# Building a Two-Helix Binder Against a Putative Restriction Endonuclease Domain

## The starting design and how it sits

The target is a putative restriction endonuclease domain-containing protein from Haliscomenobacter. The binder is a minibinder of 64 residues.

Target sequence: MTITASKTFTIEEYLELEERSLTKHEYHNGKILEMAGGTTVHNQLGGKIITQLNIAVDSAEKTFLVYTSDMKIWIDNFKRFVYPDAVTIAIKPEYYDNRRDIITNPLLIVEVSSAGTETYDRNGKFDLYRTLPSLQEYLIVSQEMHHVSRYFREAPDLWRTSDYFKLDEMIPLQSMGVEIPMLGIYRGVELD

Starting binder sequence: MSENDQEFRQLELKLQHLDVQRDDIEYFLAKAKEQGKEERAEELEEDLERVEAMMEEVREKMEQ

Predicted complex (target, then binder):
């Protein structure tokens, strides 16, 4: 009798693969998913977000840390390793298994969303992220139009959503007590 | 690898990502129904239909 091999991978197998790989992979409870490269628009918006977050934090003389899409995040409740497009940390990163390349305590997560991923980013992925006790804010930045959705944690199980469409609007980031401008995110980006 | 193999692999990759998305939406849809969160469940049902349509579109491209 032939024993059917499992198509799932252990965390150790994933981490070994990821250490030797030239491309990034996410881990989803036994499944390893190679990440596709982003479009030029996705890349531009990612850079704009990092720029605006750092400007806001530095200008307000705050001590929040800003990390790019190369920072790996561990979600314990669903056994996931993921790479959000931007992450902030309040003061001190906490690490998975003492690995400095994997943090567990994001304060704010930002996803740059396409038509193909917006459904998941808004609902399923948000539901995964909100299980992180540290997470206070979540942004979805649209590649399709001038639109940023903001989710803010008002209580452990209560989130408020706000949507920003106009380029002259400021997006409050209550978790950090700063603001970022819609124009700063979208200026010079030719949307599809 | 040839260009055709690479195109097919990219479509396979997209389908794998959509498969994970669908599984997550199904899980949270079931949770929302258990918790009586009708508005959330309706949103997730619509999202599930959209993801399934995208999966069908990818499968059609893989047959070309």
């Amino acid at each position: 009798m032939t024993i059917t091999a499992s198509k799932t991978f252990t965390i150790e197998e994933y981490l070994e693969l990821e250490e030797r790989s030239l491309t990034k992979h996410e881990y989803h409870n036994g499944k390893i998913l190679e990440m596709a490269g982003g479009t030029t628009v996705h890349n531009q918006l990612g850079g704009k977000i990092i720029t605006q977050l750092n400007i806001a934090v530095d200008s307000a003389e705050k001590t929040f840390l800003v990390y790019t899409s190369d920072m790996k995040i561990w979600i314990d409740n669903f056994k996931r390793f993921v790479y959000p497009d931007a992450v902030t940390i309040a003061i001190k990163p906490e690490y998975y298994d003492n690995r400095r390349d994997i943090i567990t305590n994001p304060l704010l997560i930002v996803e740059v969303s396409s038509a193909g991923t917006e459904t998941y980013d808004r609902n399923g992925k948000f539901d995964l992220y909100r299980t992180l006790p540290s997470l206070q804010e979540y942004l979805i930045v649209s590649q399709e139009m001038h639109h940023v959705s903001r989710y803010f944690r008002e209580a452990p199980d209560l989130w408020r959503t706000s949507d920003y469409f106009k380029l002259d609007e400021m997006i409050p980031l209550q978790s950090m007590g700063v603001e970022i401008p819609m124009l700063g995110i979208y200026r010079g980006v030719e949307l599809d | 690898m040839s260009e055709n193999d690479q195109e097919f692999r990219q479509l396979e990759l997209k389908l794998q990502h959509l498969d994970v998305q669908r599984d997550d939406i199904e899980y949270f849809l079931a949770k929302a129904k258990e918790q009586g969160k009708e508005e959330r469940a309706e949103e997730l049902e619509e999202d599930l239909e959209r993801v399934e349509a995208m999966m069908e579109e990818v499968r059609e491209k893989m047959e070309q």

Every structure and every outcome described here is computed, not measured, so none of it should be read as an experimental finding.

The starting design lays two helices, joined by a loop, against the target. Helix 1 supplies most of the interface. Its Arg9 forms a salt bridge with target Glu34, and Leu13 rests against that same glutamate. His17 packs on target Leu33 and hydrogen-bonds to the backbone of Glu34. Val20 covers target His28 and Leu33, while Asp19 and Asp23 pair with target Lys31. Further along, Gln21 lies on target Tyr120, and Asp24 both contacts that tyrosine and forms a salt bridge with target Arg80. Tyr27 and Phe28 pack on target Phe78, with Phe28 also reaching Asp127 and Leu128.

Helix 2 adds a more polar patch. Arg40 hydrogen-bonds to target Asn123 and pairs with target Asp127, and Asp47 touches target Thr119 and Asn123. This design is the first template.

## R40L

The first candidate replaces the helix 2 arginine at position 40 with leucine. The substitution is predicted to be harmful, and the template stays as it is. Arg40 holds target Asn123 through hydrogen bonds and packing, and forms a salt bridge with target Asp127. Leu40 keeps only a marginal contact with Asn123. The likely reason is that leucine, having no charge or polar group, cannot replace those interactions.

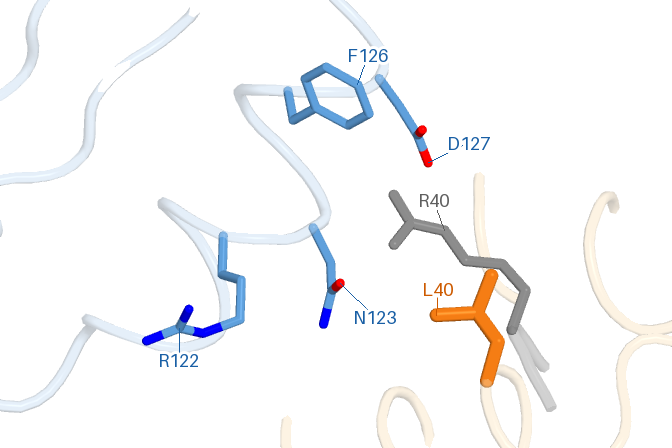
Close-up of R40L, with the old side chain in gray, the new one in orange and target residues Arg122, Asn123, Phe126 and Asp127 in blue. Only one of the repeated predictions is pictured each time, with dashes for its possible hydrogen bonds; the text goes by what most predictions agree on, which may be fewer bonds.

## Y27R

Here the helix 1 tyrosine at position 27 becomes arginine. The model expects this to be strongly harmful, so Tyr27 remains. In the template, Tyr27 packs on target Phe78. Arg27 still packs there, but it also comes close to target Arg80. Two positive charges side by side probably repel, which would make arginine a poor exchange for a neutral aromatic ring.

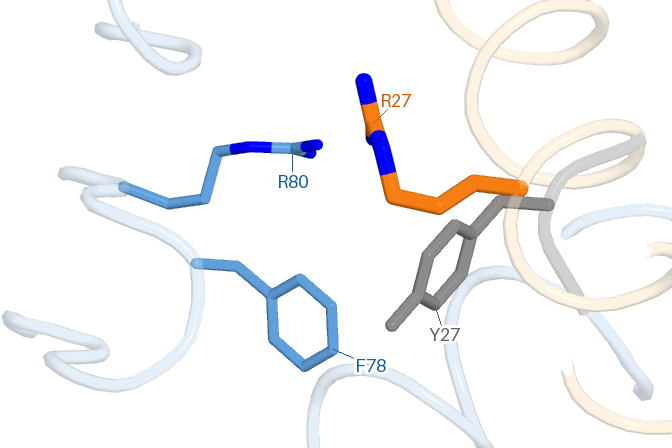
Close-up of Y27R beside target residues Phe78 and Arg80.

## D24Y and R40P

This candidate carries two substitutions, one in each helix: Asp24 to tyrosine and Arg40 to proline. Together they are predicted to be very harmful, and neither is kept. Asp24 had paired with target Arg80 and hydrogen-bonded to target Tyr120, while Arg40 had engaged target Asn123 and Asp127. The model offers no reliable placement for the new side chains, so their contacts cannot be read. Proline tends to disrupt helices, which may contribute, but the pair does not show which change matters more.

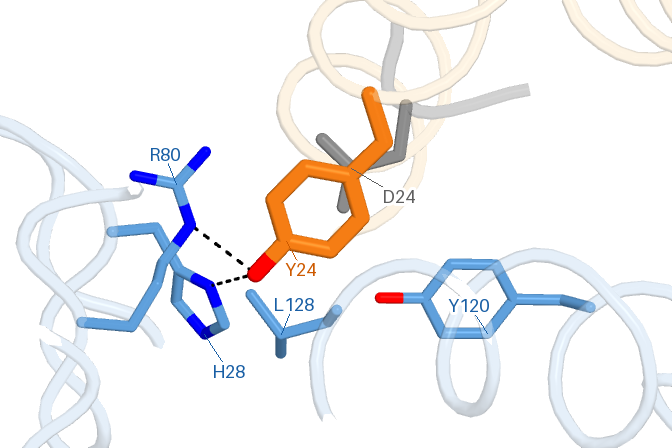
Close-up of D24Y, with target residues His28, Arg80, Tyr120 and Leu128.

## Q21L and F28L

Two helix 1 residues change to leucine at once, Gln21 and Phe28. A large harmful effect is predicted, and the template is unchanged. Gln21 had packed on target Tyr120, and Phe28 on target Phe78, Asp127 and Leu128. The variant's binding position is too uncertain to say what the leucines touch. Losing the broad aromatic ring of Phe28 is one plausible cause, although the two effects cannot be separated.

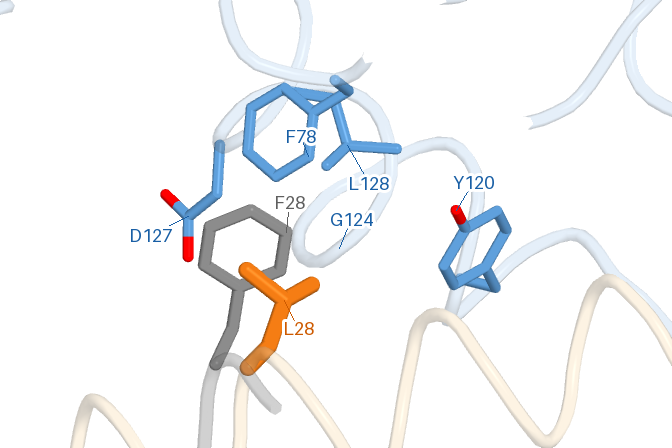
Close-up of F28L, with target residues Phe78, Tyr120, Gly124, Asp127 and Leu128.

## R40Y

Position 40 is now tested with tyrosine. This substitution is predicted to be harmless, about level with the template, and Arg40 is retained. Tyr40 gives up the salt bridge but hydrogen-bonds to target Asp127 and to the backbone of target Asn123, and packs on both residues. Unlike leucine, tyrosine has a polar hydroxyl group, which may be why it stands in for arginine here.

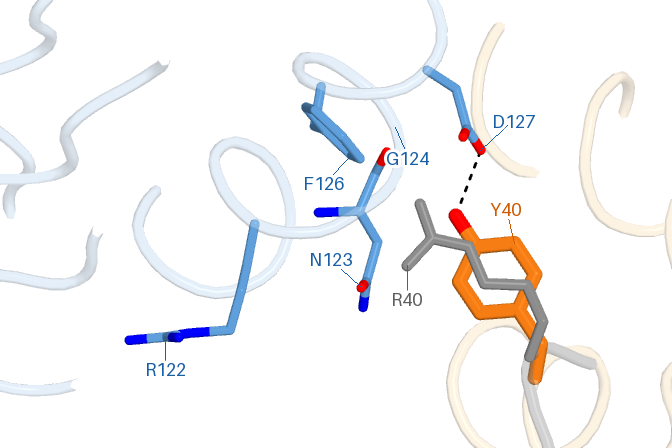
Close-up of R40Y among target residues Arg122, Asn123, Gly124, Phe126 and Asp127.

## L13F and Q21Y

Two helix 1 positions receive aromatic residues: Leu13 becomes phenylalanine and Gln21 becomes tyrosine. The combination is predicted to be highly harmful and is not carried forward. Leu13 had rested on target Glu34, and Gln21 on target Tyr120. With no dependable model of the changed complex, the new contacts remain unknown. Added bulk at one or both sites may be hard to fit, but the blame cannot be assigned.

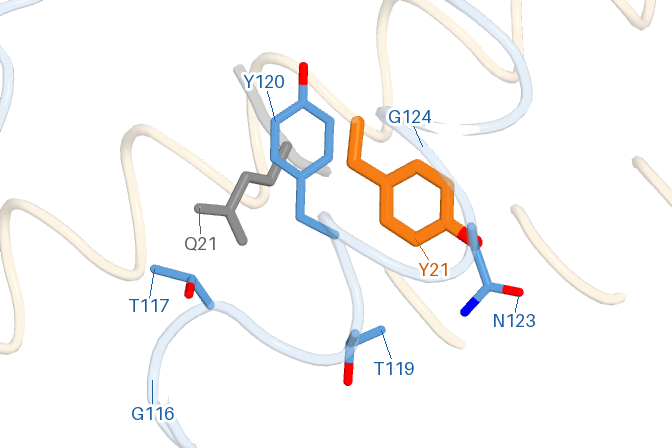
Close-up of Q21Y, with target residues Gly116, Thr117, Thr119, Tyr120, Asn123 and Gly124.

## D24G

Asp24 is replaced by glycine, this time alone. The prediction is again severely harmful, and Asp24 stays. The aspartate forms a salt bridge with target Arg80 and hydrogen-bonds to target Tyr120. The variant's own pose is unreliable, but glycine has no side chain with which to make either interaction. That loss is the probable cause, and this single change shows that the model depends on position 24.

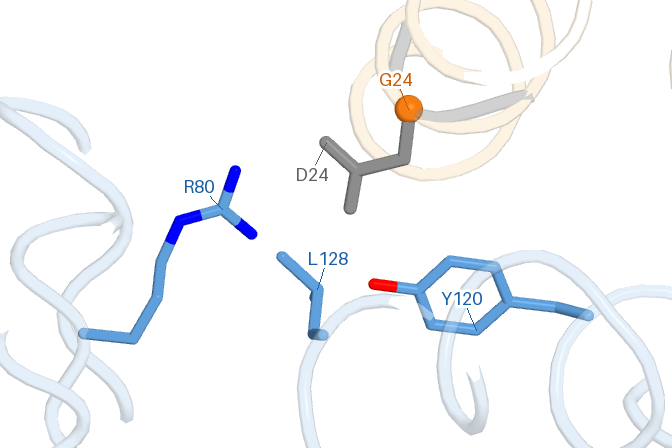
Close-up of D24G, laid onto the earlier design's pose, with target residues Arg80, Tyr120 and Leu128.

## L13K

The next candidate puts lysine in place of Leu13 on helix 1. It is predicted to be helpful, and Lys13 enters the template. Leu13 merely lay against target Glu34, whereas Lys13 forms a salt bridge with it. Opposite charges suit each other, so a positive side chain is presumably a better partner for this glutamate than a greasy one.

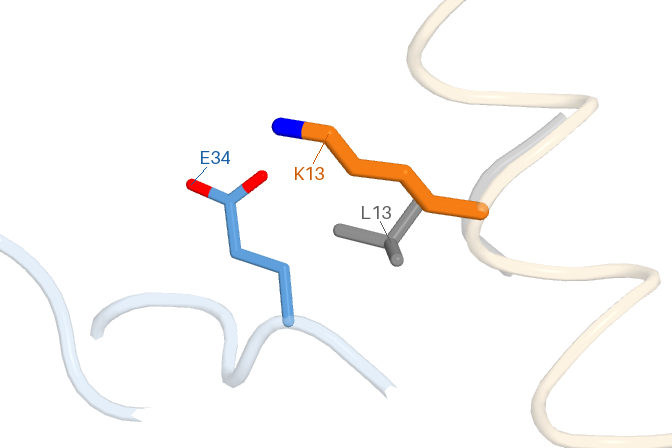
Close-up of L13K facing target residue Glu34.

## Q21E

With Lys13 in place, Gln21 is changed to glutamate, a side chain of similar size that carries a negative charge. The change is predicted to be harmful, and Gln21 is kept. Both residues pack on target Tyr120, so the listed contacts do not explain the drop. The added charge is the obvious difference, but how it does harm is not visible here.

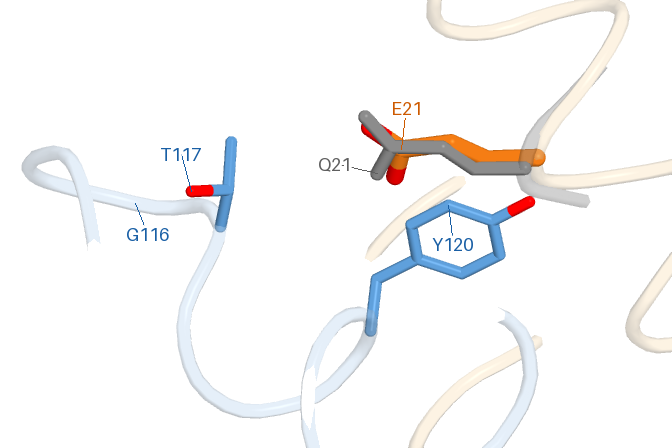
Close-up of Q21E near target residues Gly116, Thr117 and Tyr120.

## H17Q

His17, near the middle of helix 1, is replaced by glutamine. A strongly harmful effect is predicted, and the histidine remains. His17 packs on target Leu33 and hydrogen-bonds to the backbone of target Glu34. Gln17 only grazes Leu33, Glu34 and Ala36. Glutamine is polar too, but it lacks the aromatic ring, which may account for the weaker hold on Leu33.

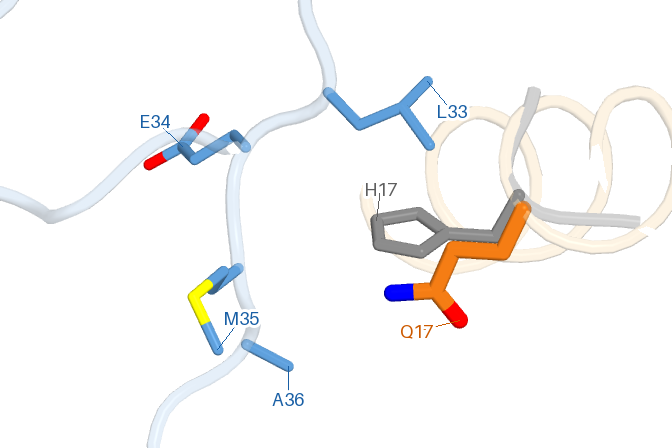
Close-up of H17Q, with target residues Leu33, Glu34, Met35 and Ala36.

## K14R and Q16E

Two substitutions on helix 1 arrive together: Lys14 to arginine and Gln16 to glutamate. The pair is predicted to be helpful, and both join the template. Lys14 had no lasting contact with the target, while Arg14 packs on target Gly116 and hydrogen-bonds to its backbone. Position 16 brushes target Leu33 before and after. The new contacts at position 14 suggest a source for the gain, but the pair alone cannot credit either change.

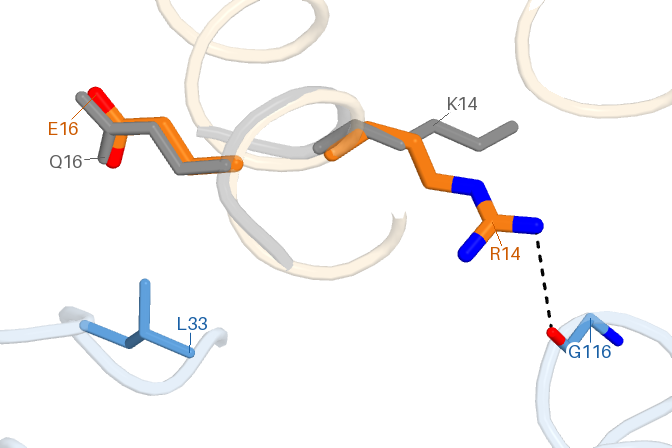
Close-up of K14R and Q16E, with target residues Leu33 and Gly116.

## R40Y and L44F

Tyrosine returns at position 40, now joined on helix 2 by phenylalanine in place of Leu44. This candidate is predicted to be very harmful, and the template keeps Arg40 and Leu44. Tyr40 retains a hydrogen bond to target Asp127 but loses its hold on target Asn123, where Phe44 now packs. Arg50 also loses its packing on target Thr119. The larger ring at position 44 may crowd this patch. R40Y alone was harmless on the starting design, but L44F has not been tested by itself.

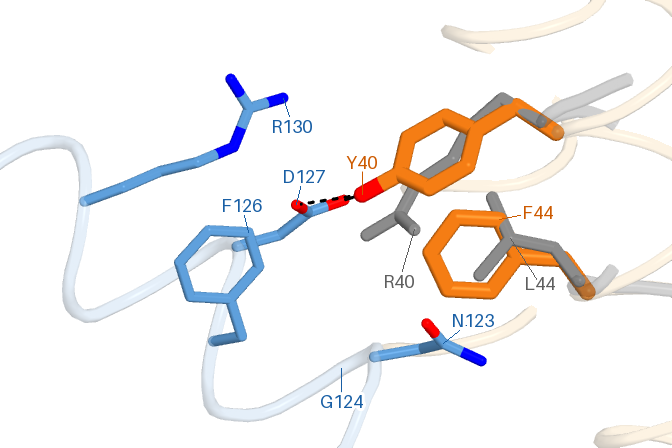
Close-up of R40Y and L44F, with target residues Asn123, Gly124, Phe126, Asp127 and Arg130.

## H17Q with Arg14 and Glu16 present

The histidine-to-glutamine change is repeated on the updated template. It is still predicted to be harmful, though less severely than before, and His17 stays. Once more, packing on target Leu33 and the hydrogen bond to the backbone of target Glu34 give way to slight contacts with Leu33, Glu34 and Ala36. The same loss in two backgrounds strengthens the inference that histidine suits this spot.

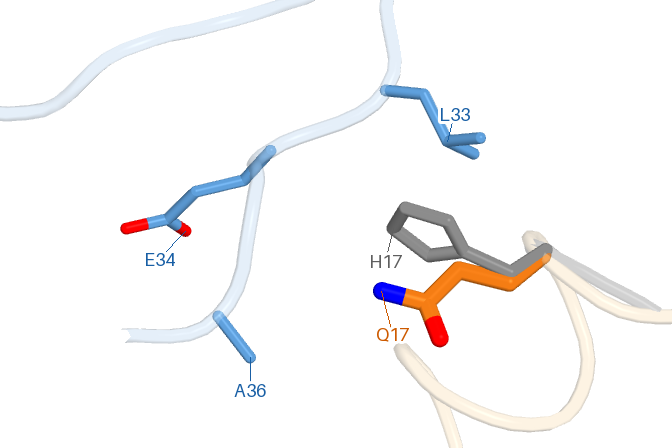
Close-up of H17Q on the updated template, with target residues Leu33, Glu34 and Ala36.

## Q21E with Arg14 and Glu16 present

Glutamate is also tried again at position 21. As before, the model rates it harmful, and Gln21 is retained. Packing on target Tyr120 survives the change, so the contacts again leave the result unexplained. What repeats is the preference for the neutral side chain over the charged one.

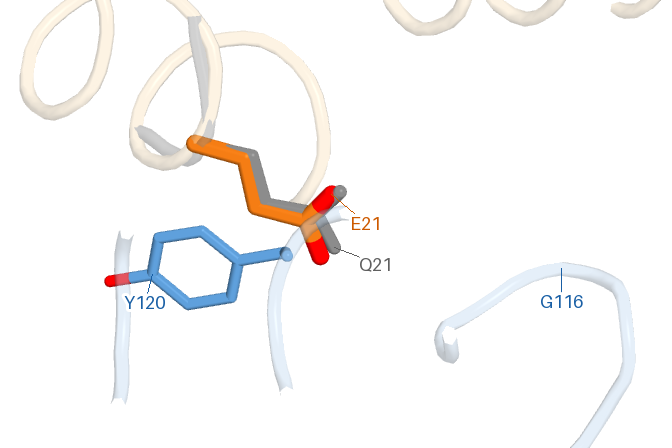
Close-up of Q21E on the updated template, with target residues Gly116 and Tyr120.

## R14L

Arg14, a recent arrival, is exchanged for leucine. The substitution is predicted to be harmful, so Arg14 holds its place. Leu14 makes no steady contact with the target, losing both the packing on Gly116 and the hydrogen bond to its backbone. Leucine's side chain cannot form hydrogen bonds, which probably explains the decline. Since Glu16 is present throughout, this comparison isolates the value of arginine over leucine at position 14.

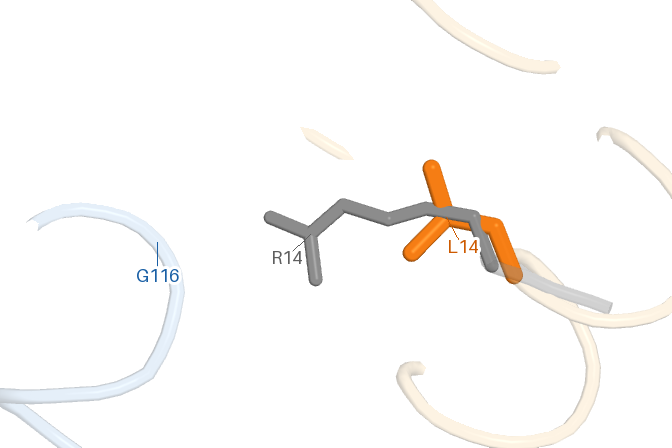
Close-up of R14L beside target residue Gly116.

## D47S

On helix 2, Asp47 becomes serine. This is predicted to be helpful, and Ser47 is carried forward. Asp47 had packed on target Thr119 and Asn123, with a hydrogen bond to Asn123. Ser47 gives up Thr119 but keeps both contacts with Asn123. Nearby, Leu44 now packs on Asn123, and Arg40 hydrogen-bonds to the backbone of target Arg122. A smaller, uncharged side chain may let its neighbors settle better.

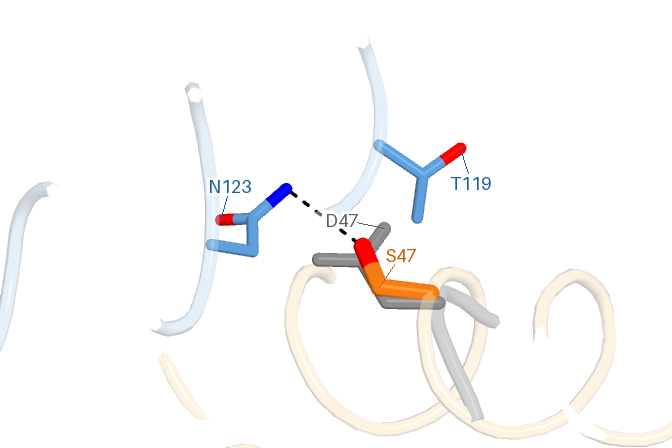
Close-up of D47S, with target residues Thr119 and Asn123.

## The final design

The last template is the best design overall, and it is predicted to be far better than the start. It carries L13K, K14R, Q16E and D47S, and its modelled interface is confident.

Final binder sequence: MSENDQEFRQLEKRLEHLDVQRDDIEYFLAKAKEQGKEERAEELEESLERVEAMMEEVREKMEQ

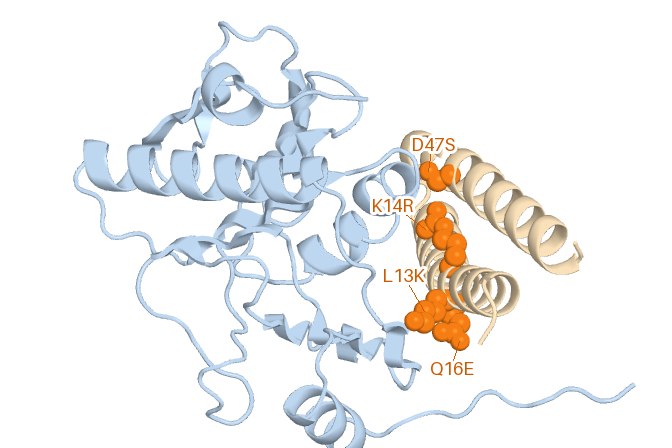
The whole final complex, with the target in pale blue, the binder in pale orange and the side chains that differ from the start as orange spheres.

## What this target wants from a binder

The predictions favor a helix 1 that matches charge with charge along the target's strands. Lysine at position 13 suits target Glu34 better than leucine, and aspartate at position 24, facing target Arg80 and Tyr120, should be left alone. Histidine is preferred over glutamine at position 17, where it covers Leu33 and reaches the backbone of Glu34. At position 21, against Tyr120, neutral glutamine is favored over glutamate.

Around target Phe78, an aromatic residue at position 27 is favored, and a positive charge there, close to Arg80, is best avoided. Phenylalanine at position 28 also looks worth keeping, though it was changed only alongside position 21. Arginine at position 14 is supported by its contact with Gly116 and by the failure of leucine; the part played by Glu16 remains unresolved.

On helix 2, the patch around target Asn123 and Asp127 calls for polar side chains. Position 40 needs a residue that can hydrogen-bond: arginine serves well, tyrosine matched it in the starting design, and leucine falls short. Small, polar serine is favored over aspartate at position 47. Caution is sensible with phenylalanine at position 44 and proline at position 40, since each appeared only in a harmful pair and neither has been judged alone.